Designing a minibinder for a Micromonosporaceae M52 peptidase

The site on this target, peptidase M52 from Micromonosporaceae, poses a problem of mixed chemistry. Its helices and loops present leucine, isoleucine, alanine and threonine side chains alongside both acidic and basic ones. A binder has to cover the nonpolar surface while accommodating charged groups that are costly to take out of water.

Target sequence: MDGRRVVIGLGNEYRRDDAFGLRVLGELADRQAYDSRLRGVDLRISDGEPTRLLDAWAGAGLAVVIDVADAGGRRPGEWTERDLPDGAELSGAAAASGHAIGLGTTLALGRALGRLPDRLVALVTFADQFGFGTELSVPVAAAVQPVVDRVCALVGTR

Starting design, a helical minibinder of 91 residues: DRDRDRDRDRDRERLRERLSRELERVYRELERWLEEQERNNPNPERIREVRKILRDMYYQVSSDEDQDPDVARSIVKIFKRLKELIKRRLR

None of these binders has been made or assayed, and all structures and binding outcomes are predictions. Each variant carries one substitution in the binder and is compared with the current lead, the best design up to that point.

1. Q: Binder I53, on helix 2, rests against target A108 and L109. What does I53T do?

A: By the model, the variant is less likely to bind, so the starting design remains the current lead. Threonine still reaches both target residues. It is branched like isoleucine but smaller, and it probably pays a price for bringing a hydroxyl group to a nonpolar patch.

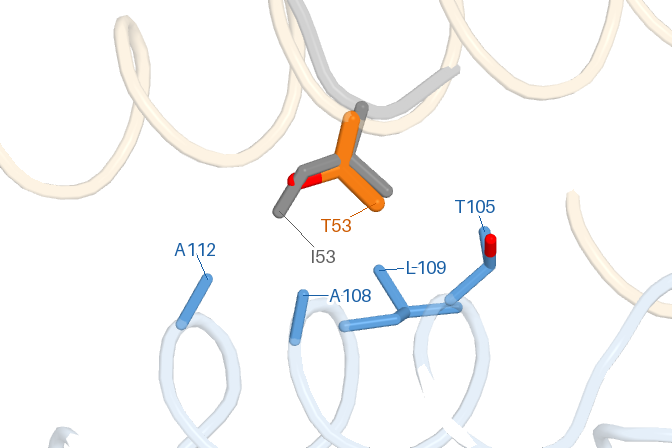
I53T, with the old side chain in gray, the new one in orange, and target T105, A108, L109 and A112 in blue. Here and below, any dashes link polar atoms that lie close in one sampled model; the text goes by what most predictions agree on, which may be fewer bonds.

2. Q: On binder helix 3, R81 forms a salt bridge with target E49, touches target T51 and lies near the like charge of target R52. How does R81W fare?

A: The model makes it far less likely to bind, and it is dropped. Tryptophan meets target T51, L54 and L113, the salt bridge is gone, and the binder shifts. Target I101 now touches binder I75 and I78 in place of M57 and V61. The bulky ring seems to fit only by disturbing the rest of the interface.

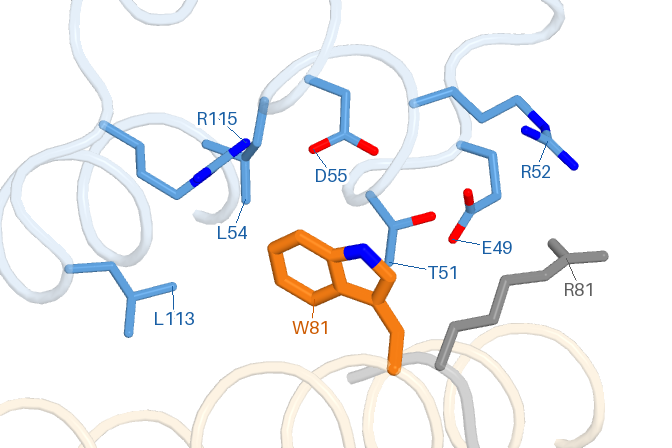
R81W among target E49, T51, R52, L54, D55, L113 and R115.

3. Q: Binder Q60, on helix 2, only grazes target A100 and I101. What follows from Q60E?

A: The predicted chance of binding is about the same, and the current lead keeps glutamine. Glutamate makes no lasting contact with the target. The position probably lies too far toward the edge for the added charge to matter.

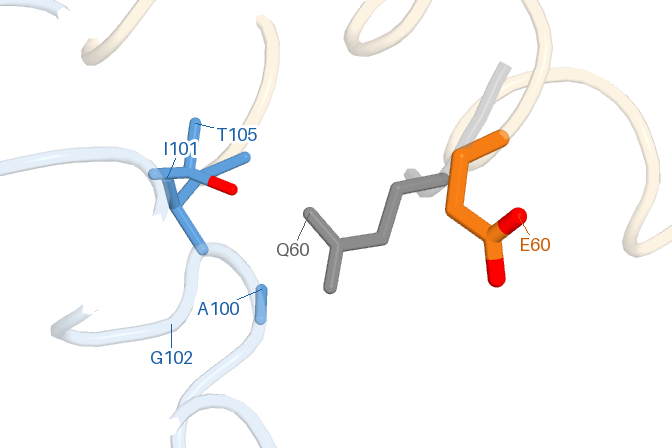
Q60E with target A100, I101, G102 and T105.

4. Q: Binder L90, near the end of helix 3, lies against target L113. What happens with L90K?

A: Binding becomes far less likely in the model, so leucine stays. Lysine finds no steady partner. Elsewhere, binder R46 loses its hydrogen bond to the backbone of target A112, and binder V61 and L85 part from target I101 and L113, respectively. New contacts, including a hydrogen bond from binder R81 to target T51, do not compensate. A charged side chain is probably a poor cover for target L113.

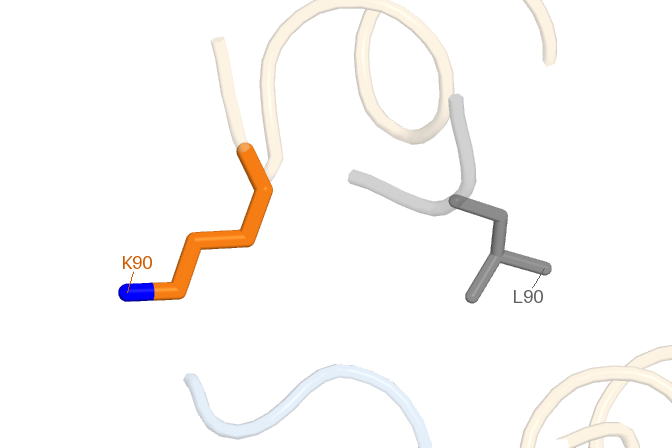
L90K, with the old binder superimposed on the new pose.

5. Q: The binder's own E49, on helix 2, touches target A112. What is the effect of E49A?

A: The variant is about as likely to bind as the current lead, by the model, and is not carried forward. Alanine only brushes target A112, and binder V61 loses touch with target I101. The glutamate's contact appears to contribute little.

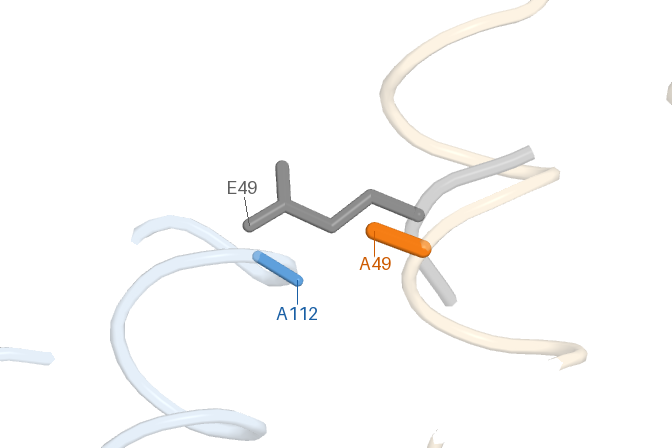
Binder substitution E49A beside target A112.

6. Q: Binder L85, on helix 3, contacts target L113 and R115. How does L85I compare?

A: The model sees little difference in the likelihood of binding, and leucine is retained. Isoleucine touches target T51 instead of those two residues. In this setting, one packing arrangement seems to be worth about as much as the other.

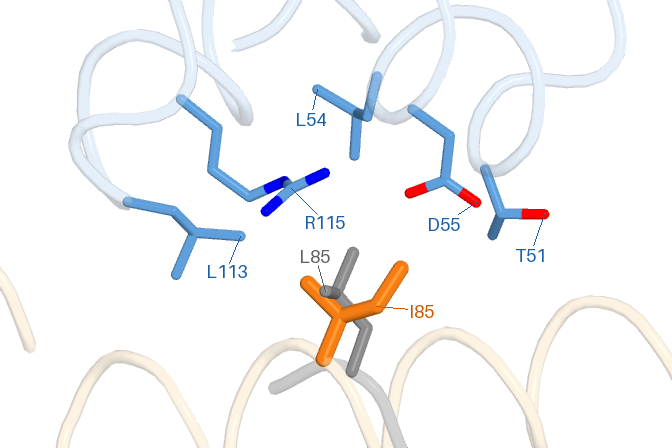
L85I with target T51, L54, D55, L113 and R115.

7. Q: Binder R81 pairs with target E49 and leans on target T51, close to target R52. What does R81N do?

A: This variant is more likely to bind, by the model, and becomes the current lead. Asparagine keeps the contact with target T51 but gives up the salt bridge. Binder L85 now also reaches target T51, while binder V61 leaves target I101. Relief of repulsion from target R52 may outweigh the lost ion pair. Tryptophan removes the charge too, so asparagine's modest size probably matters as well.

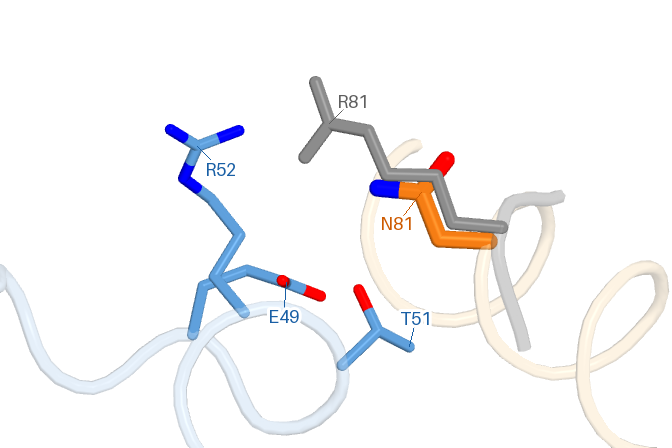
R81N beside target E49, T51 and R52.

8. Q: Binder R46, on helix 2, forms a hydrogen bond to the backbone of target A112. What comes of R46Q?

A: The modelled likelihood of binding is essentially unchanged, so arginine stays. Glutamine also bonds to that backbone, and binder V50 gains a contact with target L113. This suggests that a neutral hydrogen-bond donor serves here about as well as a charged one.

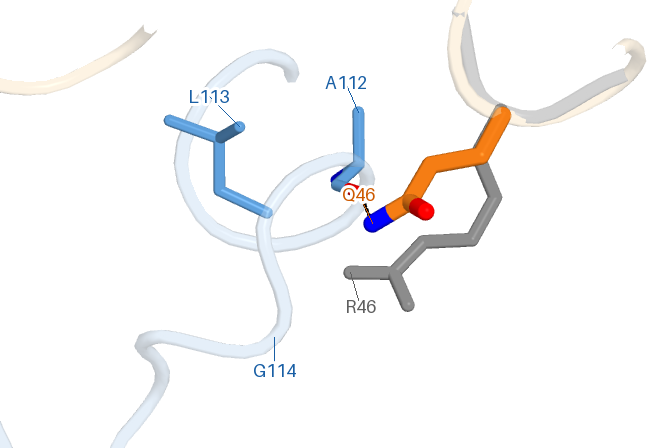
R46Q with target A112, L113 and G114.

9. Q: Binder N81 sits against target T51. How does N81T fare?

A: It is less likely to bind, according to the model, and the current lead keeps asparagine. Threonine still touches target T51, but binder L85 no longer does. Being small and neutral is apparently not enough. Threonine branches close to the backbone, which may alter the packing one helical turn away.

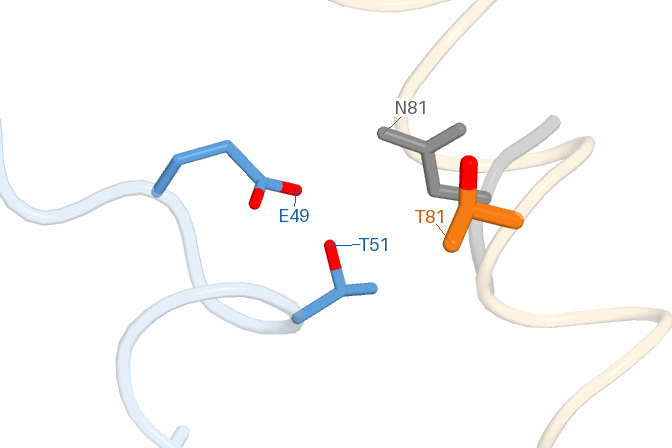
N81T beside target E49 and T51.

10. Q: Binder L82, on helix 3, also rests on target T51. What happens with L82R?

A: The model rates the variant far less likely to bind, and it is set aside. No reliable placement of the binder emerges, so there are no new contacts to interpret. One plausible reason is that a long, charged side chain cannot be accommodated where leucine sits.

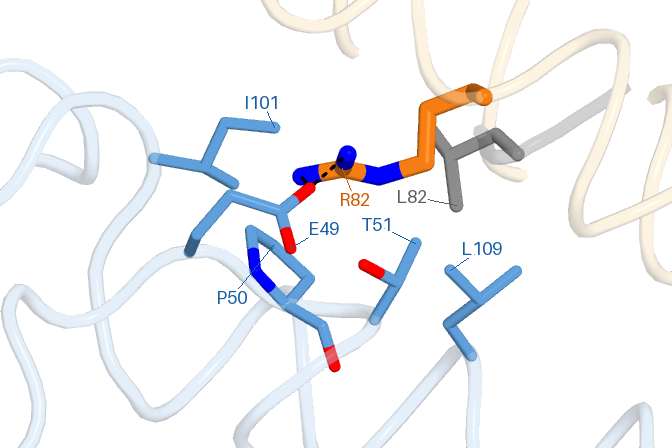
L82R with target E49, P50, T51, I101 and L109.

11. Q: Binder I53 lies across target A108 and L109. What is the effect of I53M?

A: Binding is far less likely by the model's estimate, so isoleucine remains. Methionine touches target A108 but misses L109. Together with I53T, this suggests that the position needs both nonpolar character and a particular shape: threonine has the branch but is polar, while methionine is nonpolar but unbranched and flexible.

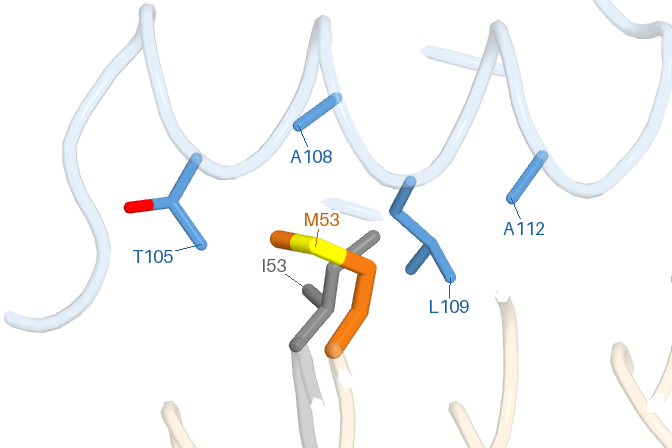
I53M with target T105, A108, L109 and A112.

12. Q: In the current lead, binder I78 on helix 3 contacts target E49, P50 and I101. What does I78K do?

A: The variant comes out less likely to bind in the model and is not kept. Lysine touches target E49 and P50 but loses I101, while binder M57 gains a contact with target L109. No salt bridge appears despite the nearby glutamate, so the substitution seems to give up nonpolar packing for little return.

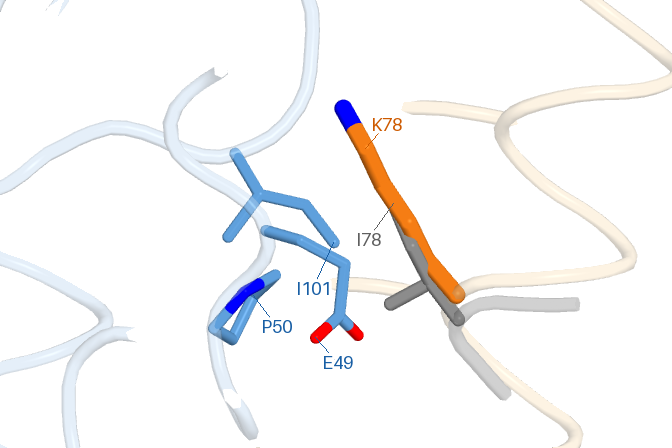
I78K beside target E49, P50 and I101.

13. Q: Binder L90 touches target L113. How does L90I compare?

A: By the model, it is about equally likely to bind, and the current lead is unchanged. Isoleucine preserves the contact with target L113. Set beside L90K, this implies that nonpolar character matters more here than the exact branching.

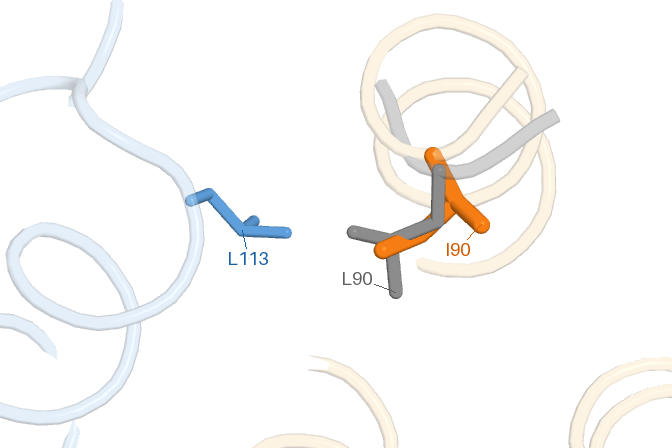
L90I next to target L113.

14. Q: Binder V50, on helix 2, is just within reach of target L109, A112 and L113. What follows from V50Y?

A: The result is a design far less likely to bind, by the model, so valine stays. The prediction does not settle on a trustworthy binding arrangement. Valine's light contact need not mean that there is room to spare, and a tyrosine ring may hold the two surfaces apart.

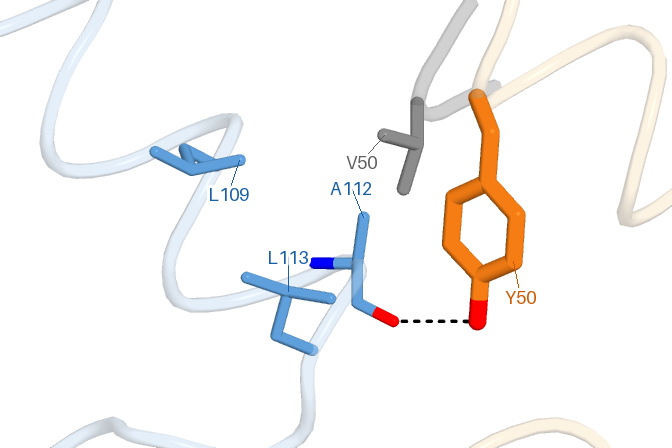
V50Y with target L109, A112 and L113.

15. Q: With asparagine at binder position 81, binder L85 contacts target T51 and L113. What does L85I do in this setting?

A: Here the model finds it less likely to bind, and it is discarded. Isoleucine keeps target T51 and loses L113. The same substitution is neutral alongside binder R81, perhaps because the contact with target T51 is a gain in that design. Leucine now makes that contact already, leaving nothing to offset the loss.

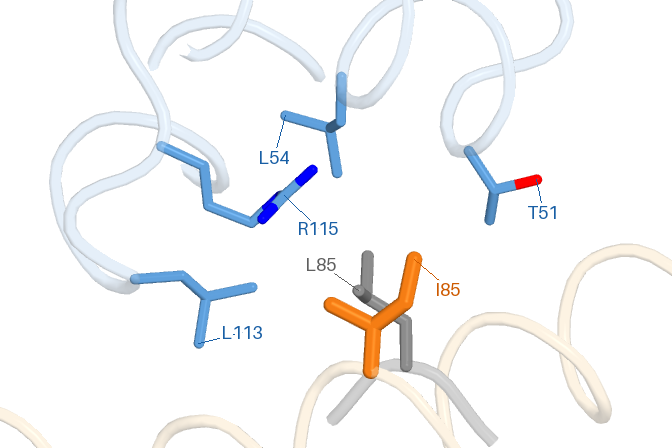
L85I with target T51, L54, L113 and R115.

16. Q: Binder L85 lies against target T51 and L113. What happens with L85Y?

A: The variant is more likely to bind, by the model, and becomes the current lead. Tyrosine contacts target T51, L54, D55 and L113 and forms hydrogen bonds with target D55 and R115. Binder V50 also settles against target L109 and L113. In exchange, binder I78 leaves target E49, binder N81 leaves target T51, and binder R89 loses its hydrogen bond to the backbone of target L113. The likely advantage is that the ring covers nonpolar surface while its hydroxyl engages the charged groups alongside.

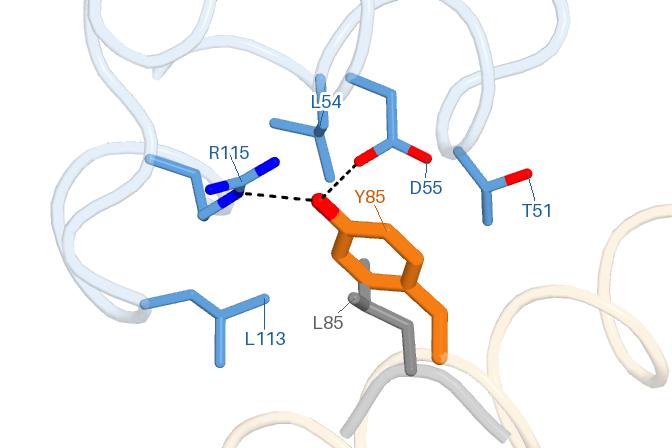
L85Y among target T51, L54, D55, L113 and R115.

The best design overall carries R81N/L85Y. By the model it is more likely to bind than the starting design, and its interface is predicted with confidence.

Final sequence: DRDRDRDRDRDRERLRERLSRELERVYRELERWLEEQERNNPNPERIREVRKILRDMYYQVSSDEDQDPDVARSIVKIFKNLKEYIKRRLR

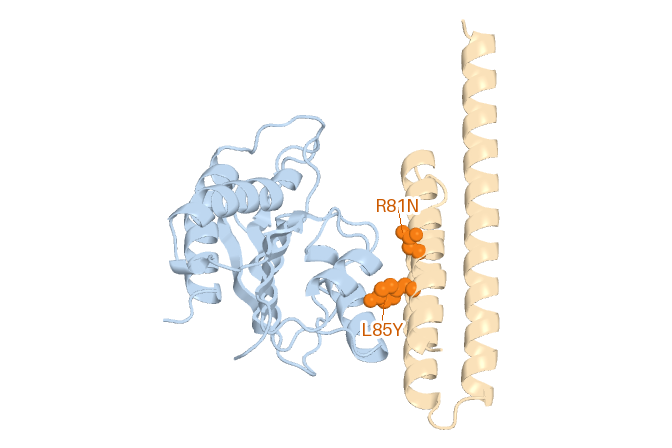
The final complex, with the target in pale blue, the binder in pale orange and the side chains changed by R81N/L85Y as orange spheres.

For this target, the predictions favor a closely fitted nonpolar face built from two binder helices. On helix 2, V50 and I53 together cover target A108, L109 and L113, and M57 meets target I101. On helix 3, I78 lies against target P50 and I101, L82 against target T51, and leucine or isoleucine at position 90 against target L113. Where nonpolar surface meets charge, they favor neutral polar groups: tyrosine at binder position 85, bonding to target D55 and R115, and asparagine at 81. Binder positions 46, 49 and 60 tolerate the substitutions tried.

The predictions argue against positive charge at binder positions 78, 82 and 90, large rings at 50 and 81, threonine in place of N81, and either threonine or methionine in place of I53.